Editing a nanobody against a Micrococcales decarboxylase

The target was 2-oxo-4-hydroxy-4-carboxy-5-ureidoimidazoline decarboxylase from Micrococcales, possibly a single domain of it: MDLIEFDRLPAGEARDVVRPCLDVDRWIDTVVAGRPFESVAAAAEFARTAASPLQPQEIDAALAHHPRIGEKAEGDSAEAAHSSREQAGLGALETDVEERLRAGNAAYEERFDRVFLIRAAGRTPAEILSELDRRMANSDDEEIAEVGAQLIEIAVIRLEGILS

The starting nanobody, numbered sequentially along the chain, was: QVQLQESGGGLVQAGGSLRLSCAASGISISRFLMAWYRQTPGKQRERIAIIKTDGVPFYVDSVKGRFTISRDDAKNTMYLQMNSLIPEDTAVYYCNLLSARGGTLEDFWGRGTQVTVSS

Structure prediction before any mutation:
């Protein structure tokens, strides 16, 4: 869908278009209210701060749509299609890298009681493992802020993809 | 009846500052994004700044770093602090609410406030 088409949608349809980017009503409503946008870049910049920082309950709800790194999202939803495209750049994982990601995911989930979330688009497997190691050292408050930042970064990339 | 009233415009020399106000009545602004616009003769209104409900601003490049948008929901008023003014900032300035519905239902335009920047 191009930007002009999005800007013309009834608000209810516009909300449905952007919900797969980030299923947080505060973010969705702000992005829709900001229409019309002069460019995709302007829309992305606006959306980056539309609900920053995310509240903890917003983060928990949004995480339900995100599979673990190295796993496929289930079903044929728009969210699953976004997730599959975002991980496509990882390619076939070497066995040792795959094992390290699984172990890292398990350790992260044990420590923080949530799936490890990171913007996979534009990162190598080595960069993802490095971030996982770094974030294991975060406090609970530091880590939930990081998760919120990653959710917003993913949302902006998805929005750019929808509007191009 | 919703009304928005702009004030604070005037004549100022280049490099100077002005502070505009947008007072709302008939509606609480607290649930709305608010925006400042400007219009020069023969051109369409241009949206230059938005303030989100949580106070986070968004600016077009031509005013970024020079203008500061703010809101005081308790006073039902939005502001635009304009610094480092240049002759190209000369325009009638308007405020408005942004609707989550989208489309053309921005029926609350006031008379605006004239800003004139002399060289």
């Amino acid at each position: 869908m191009d930007l002009i088409e999005f800007d013309r949608l009834p608000a209810g349809e516009a909300r449905d278009v952007v919900r797969p980017c980030l299923d947080v009503d505060r973010w969705i409503d702000t992005v829709v209210a900001g229409r019309p946008f002069e460019s995709v870049a302007a829309a992305a910049e606006f959306a980056r701060t539309a609900a920053s920082p995310l509240q903890p309950q917003e983060i928990d709800a949004a995480l339900a749509h995100h599979p673990r790194i190295g796993e496929k999202a289930e079903g044929d939803s728009a969210e699953a299609a976004h997730s599959s495209r975002e991980q496509a750049g990882l390619g076939a994982l070497e066995t040792d890298v795959e094992e390290r990601l699984r172990a890292g995911n398990a350790a992260y989930e044990e420590r923080f009681d949530r799936v490890f979330l990171i913007r996979a688009a534009g990162r190598t497997p080595a960069e993802i493992l490095s971030e996982l190691d770094r974030r294991m050292a975060n406090s609970d408050d530091e880590e939930i802020a990081e998760v919120g930042a990653q959710l917003i970064e993913i949302a902006v990339i998805r929005l750019e993809g929808i509007l191009s | 009846q919703v009304q928005l009233q702009e004030s604070g415009g005037g004549l100022v020399q280049a490099g100077g500052s002005l502070r505009l106000s947008c007072a709302a009545s008939g509606i609480s602004i607290s649930r709305f994004l608010m925006a400042w616009y400007r219009q020069t003769p023969g051109k369409q209104r241009e949206r230059i700044a938005i303030i989100k409900t949580d106070g986070v601003p968004f600016y077009v490049d031509s005013v970024k770093g020079r203008f500061t948008i703010s809101r005081d929901d308790a006073k039902n008023t939005m502001y635009l602090q304009m610094n480092s003014l240049i002759p190209e900032d000369t325009a009638v300035y308007y405020c408005n609410l942004l609707s989550a519905r989208g489309g053309t239902l921005e029926d609350f335009w006031g008379r605006g406030t004239q800003v004139t920047v002399s060289s």

All structures and effects on binding came from computational prediction, not from measurement.

The first step was A100I, with which the binder's hold on the target was predicted to loosen sharply. The binder's A100, in CDR3, had only grazed target A11, D29, V32 and A33. The variant could not be placed reliably, perhaps because the branched isoleucine did not fit the loop as it then lay. The starting sequence remained the working design, the best so far and the basis for the next edit.

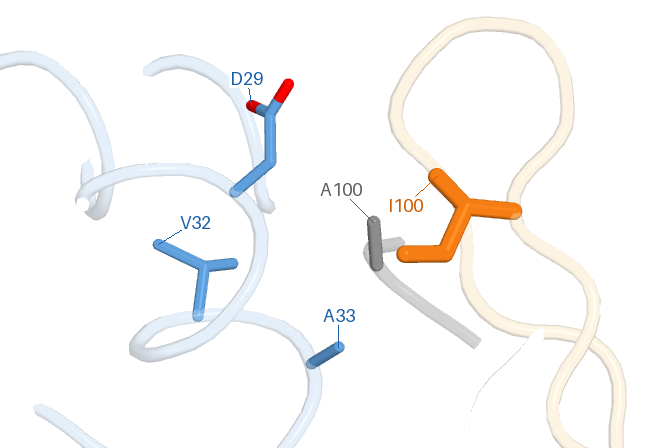
A100I overlaid on the earlier pose near target D29, V32 and A33, with the old side chain gray, the new one orange and target residues blue. Here and below, any dashes link polar atoms that lie close in one sampled model; the text counts only contacts that most of the models share.

Next came F58M, whose predicted binding trailed far behind the working design's. F58, in the binder's CDR2, had rested against target E45 and F46, and methionine left no dependable pose. A flexible chain may be a poor substitute for a flat ring on this helix. The edit was dropped.

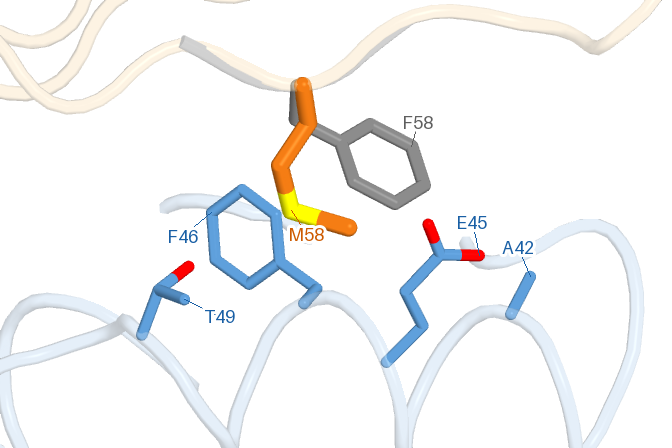
F58M overlaid on the earlier pose near target E45 and F46.

Upon D54N+T104E, the complex was predicted to form more readily. In CDR2, D54 had just brushed target S52, whereas N54 hydrogen-bonded to the backbone of T49 and S52. An amide can donate hydrogen bonds to backbone carbonyls, which a charged aspartate cannot. Binder position 104, in CDR3, made no lasting contact before or after. Asparagine was thus the likelier contributor, though it was not tested alone. Both edits were carried forward.

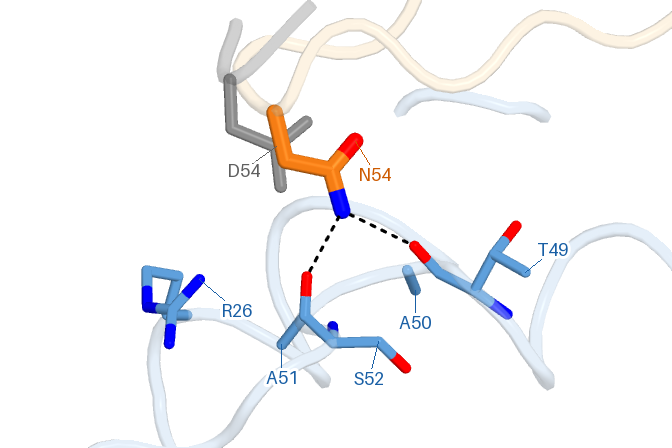
D54N beside target T49, A50 and S52.

When L33H was introduced, predicted binding was greatly weakened. L33, in the binder's CDR1, had lain against target T30 and F46, and the variant had no trustworthy pose. A polar imidazole probably suited that largely nonpolar patch poorly, and leucine stayed.

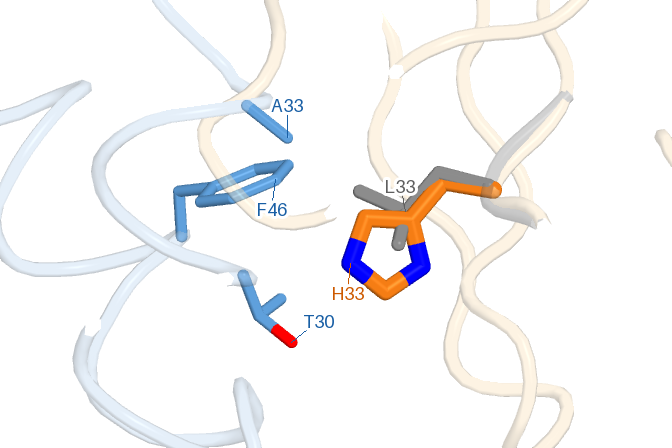
L33H overlaid on the earlier pose near target T30, A33 and F46.

With L98V, the binder's hold was expected to loosen. In CDR3, valine packed against target A33, which leucine had hardly reached. However, binder L33 lost target F46, and framework R47 lost its hydrogen bond to the backbone of target R35. These losses may have outweighed the local gain, and the edit was not kept.

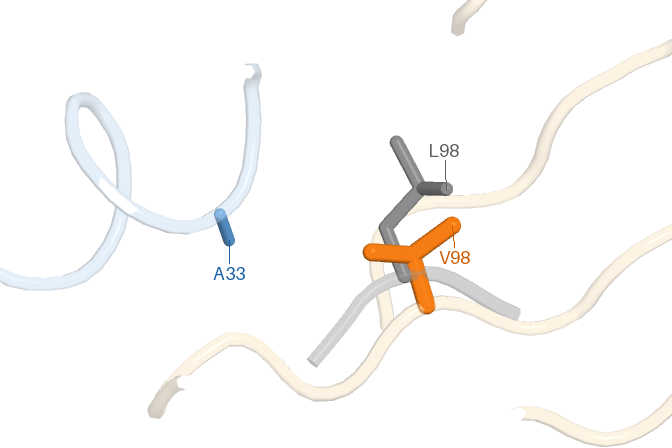
L98V beside target A33.

Predicted binding of V56L+F58Y+L98K fell far short of the working design's. Binder V56 had sat against target T49, F58 against A42, E45 and F46, and L98 at the edge of A33. No reliable pose remained. Extra bulk, a new hydroxyl or a charge near a nonpolar surface could each have been responsible, and all three edits were discarded.

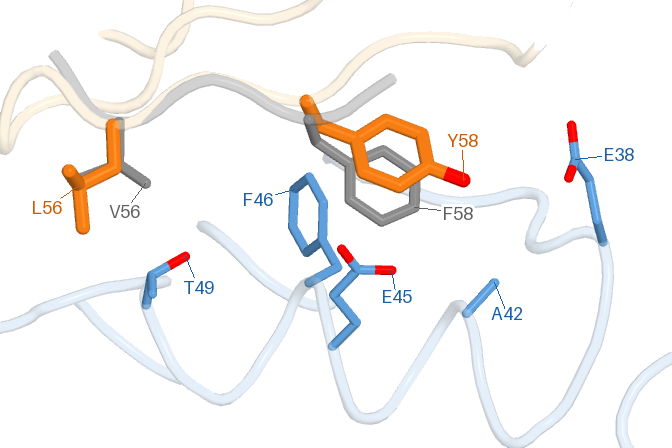
F58Y and V56L near target A42, E45, F46 and T49.

Upon L98F, the modelled complex formed more readily. The ring settled against target A33, and CDR3 engaged more widely: A100 packed against A33, the G102 backbone hydrogen-bonded to target D29, and L105 reached target A11. Meanwhile binder L33 lost T30 and F46, and binder K52 lost its packing against T49. Since valine had also reached A33, the benefit more plausibly came from the loop's wider engagement. F98 joined the working design.

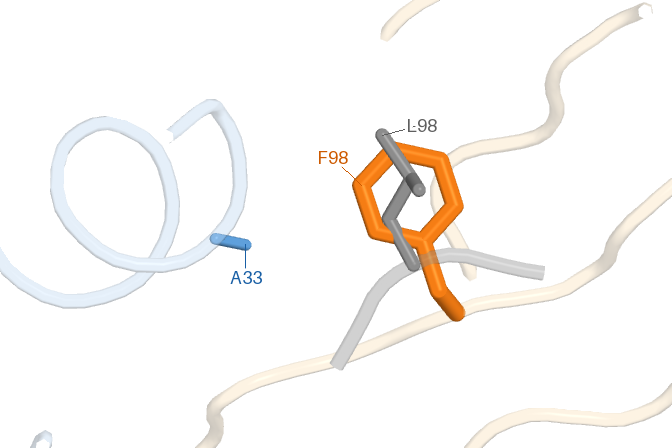
L98F beside target A33.

Introducing N54D+F58L severely weakened predicted binding. The pair removed the amide that had bonded to the backbone of target T49 and S52, and the ring that had covered A42, E45 and F46. The variant had no credible pose. Because the starting design had docked with D54, suspicion fell mainly on losing the ring. Neither edit was kept.

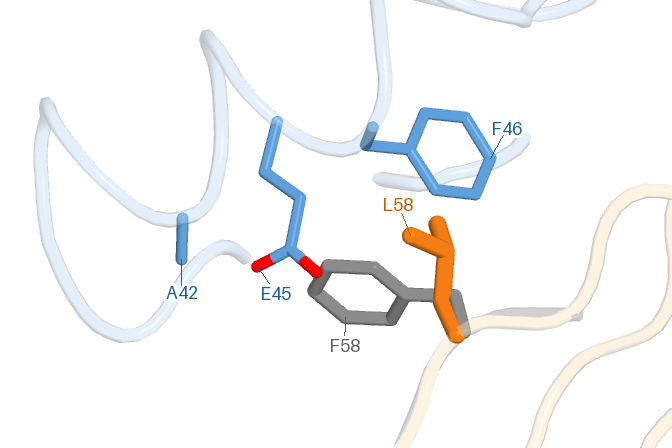
F58L overlaid on the earlier pose near target A42, E45 and F46.

With F58L+S99H, the predicted hold was again much looser, and the pose uncertain. Binder S99, in CDR3, had only skimmed target A33, while F58 had been well seated on the helix bearing F46. Leucine may have covered that surface too poorly, although histidine could have added to the harm. The pair was set aside.

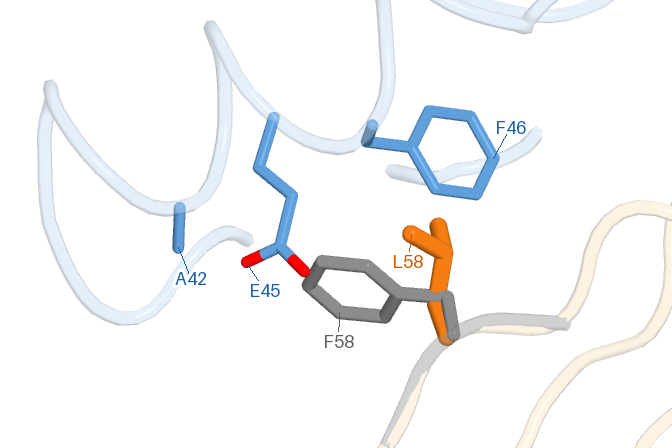
F58L overlaid on the earlier pose beside target A42, E45 and F46.

R31E+K52L+A100I trailed the working design in predicted binding. Binder position 31, in CDR1, made no stable contact either way. K52, in CDR2, had packed against target T30, F46 and A50 and hydrogen-bonded to T49 and the F46 backbone. Leucine packed against F46 and T49 but could not supply those bonds. I100 touched target D29 and A33, where alanine had touched V32 and A33. Binder F58 also lost A42, and L105 lost A11. The blame could not be divided, and none of the edits was kept.

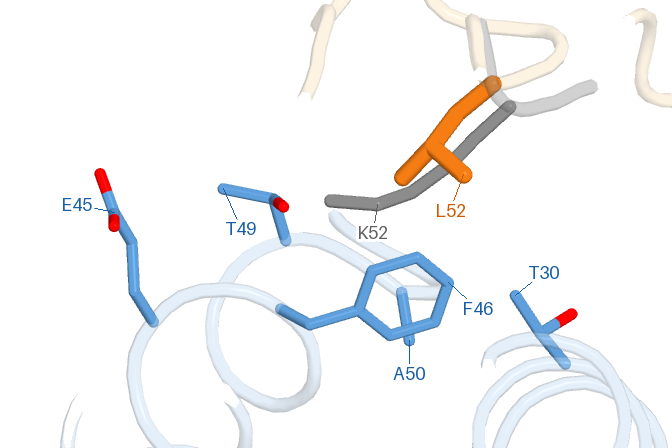
K52L near target T30, F46, T49 and A50.

Upon A100I alone, now in a design carrying F98, the complex was predicted to form less readily. Isoleucine added target D29 to alanine's contacts with V32 and A33. Yet binder G102 lost its hydrogen bond to D29, L105 lost A11 and K52 lost T30. The larger side chain seemed to gain contact at its neighbors' expense, so alanine stayed.

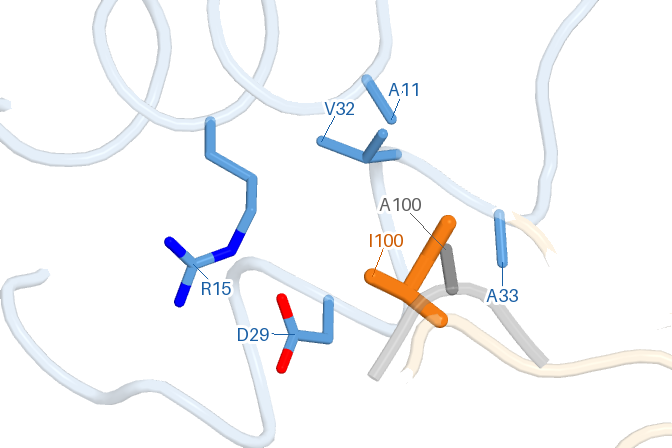
A100I near target D29, V32 and A33.

When F58L+S99L was introduced, predicted binding dropped steeply. No dependable pose replaced the one in which F58 met target A42, E45 and F46 and S99 grazed A33. The similar result with a different partner at 99 pointed toward F58L, without isolating it. The working design was unchanged.

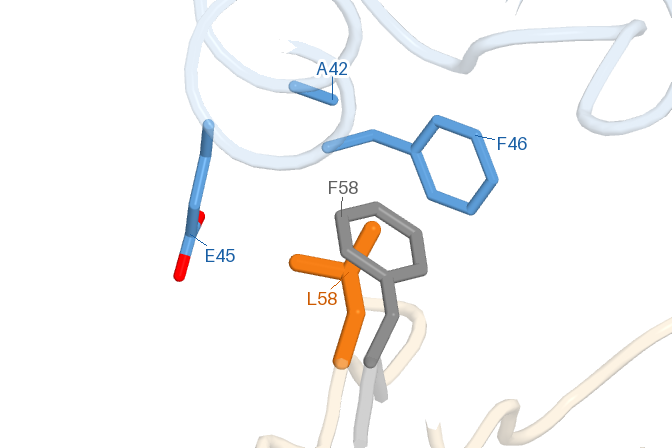
F58L beside target A42, E45 and F46.

With I50W+K52V+F98W, the binder's hold was expected to loosen drastically. I50, in CDR2, had packed against target F46, K52 had bonded and packed around the same residue, and F98 had rested on A33. The variant could not be positioned reliably. Two bulky indoles may have crowded the interface just as lysine's hydrogen bonds were removed. All three edits were dropped.

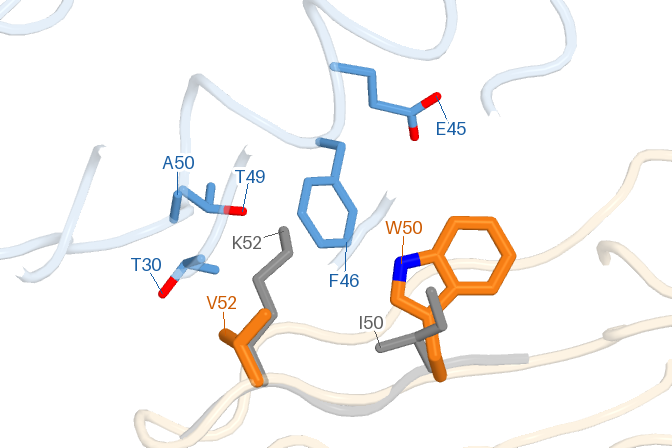
K52V and I50W overlaid on the earlier pose near target T30, F46 and T49.

Predicted binding of K52L by itself lagged far behind the working design's. Leucine retained only target F46, giving up lysine's hydrogen bonds and its packing against T30 and A50. Binder F58 lost A42, and L105 lost A11. In this setting, lysine's reach and polar tip apparently mattered, and it was retained.

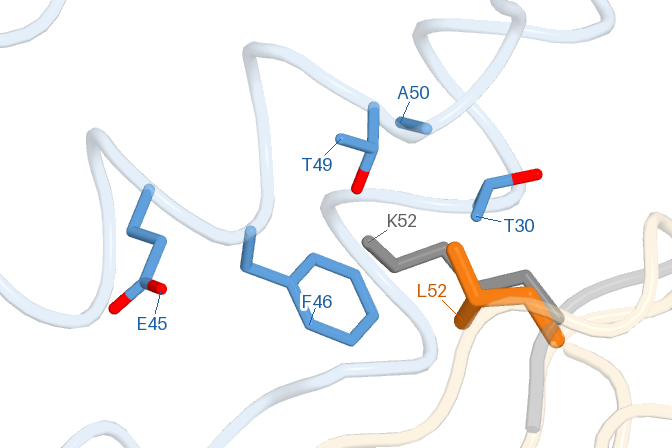
K52L beside target T30, F46, T49 and A50.

Upon S99R, the modelled complex formed less readily. Arginine, like serine, scarcely met target A33. Binder A100 traded target V32 for D29, while K52 lost T30 and L105 lost A11. The long, charged side chain found no partner and may have shifted the loop, so serine stayed.

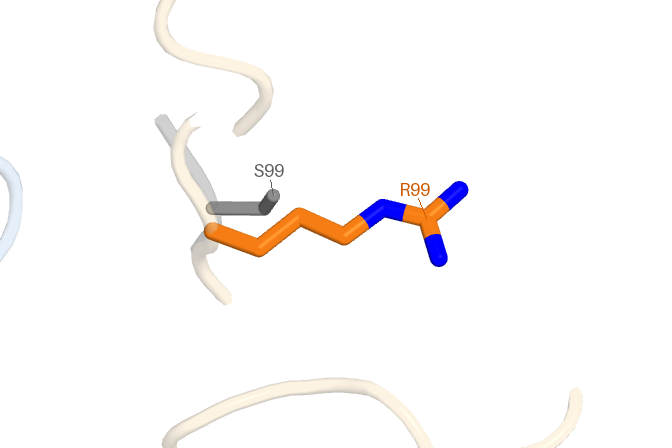
S99R, with no target residue near enough to be drawn.

When K52L+F98G+A100I was introduced, predicted binding improved. L52 packed against target T30 and F46 without lysine's hydrogen bonds, G98 only brushed A33, and I100 covered D29, V32 and A33. Binder G103 gained a backbone-to-backbone hydrogen bond with target G12, while N54 lost S52, F58 lost A42 and G102 lost D29. K52L and A100I had each been harmful alone. Replacing the ring with flexible glycine may have let CDR3 resettle around the isoleucine, but F98G was never tested separately. All three edits were carried forward.

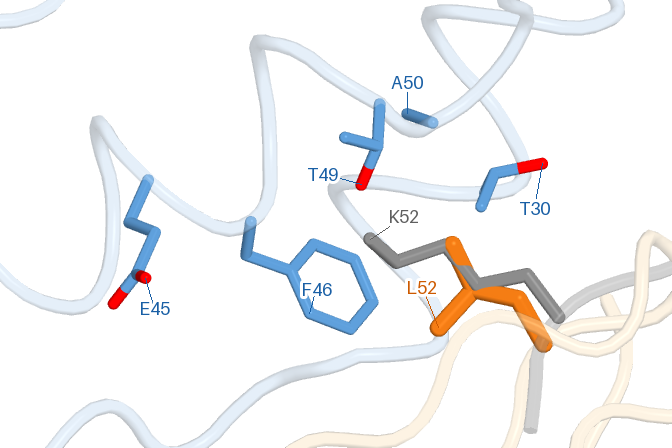
K52L among target T30, F46, T49 and A50.

That design was the best overall, with a confidently modelled interface and predicted binding far above that of the start. Its net edits were K52L+D54N+L98G+A100I+T104E, giving: QVQLQESGGGLVQAGGSLRLSCAASGISISRFLMAWYRQTPGKQRERIAIILTNGVPFYVDSVKGRFTISRDDAKNTMYLQMNSLIPEDTAVYYCNLGSIRGGELEDFWGRGTQVTVSS

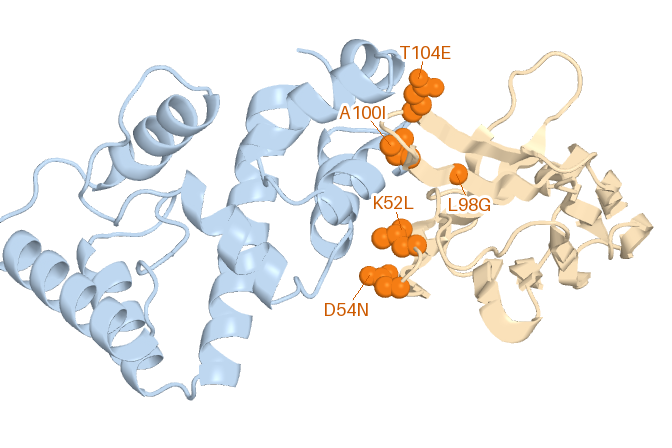
The final complex, with the target pale blue, the binder pale orange and side chains that differ from the start as orange spheres.

For this target, the predictions favored nonpolar cover of two neighboring helices, supported by hydrogen bonds to the target's backbone. Around target F46, they favored binder I50 and especially phenylalanine at 58, which also met E45; every variant replacing F58 fared far worse. Binder L33, which ended against target A33, was better as leucine than as histidine. Asparagine at 54 bonded to the backbone of target T49. In the framework, R47 bonded to the backbone of target G34 and P36 and V60 packed against E38, though neither was varied.

At binder positions 52, 98 and 100, the preference depended on the combination. K52 and A100 were favored alongside F98, but the best prediction joined L52 with G98 and I100, placing isoleucine over target D29, V32 and A33 and the G103 backbone against G12. The predictions argued against introducing K52L or A100I alone, enlarging S99, or trading away F58, and they favored judging each new contact by what the rest of the interface gave up for it.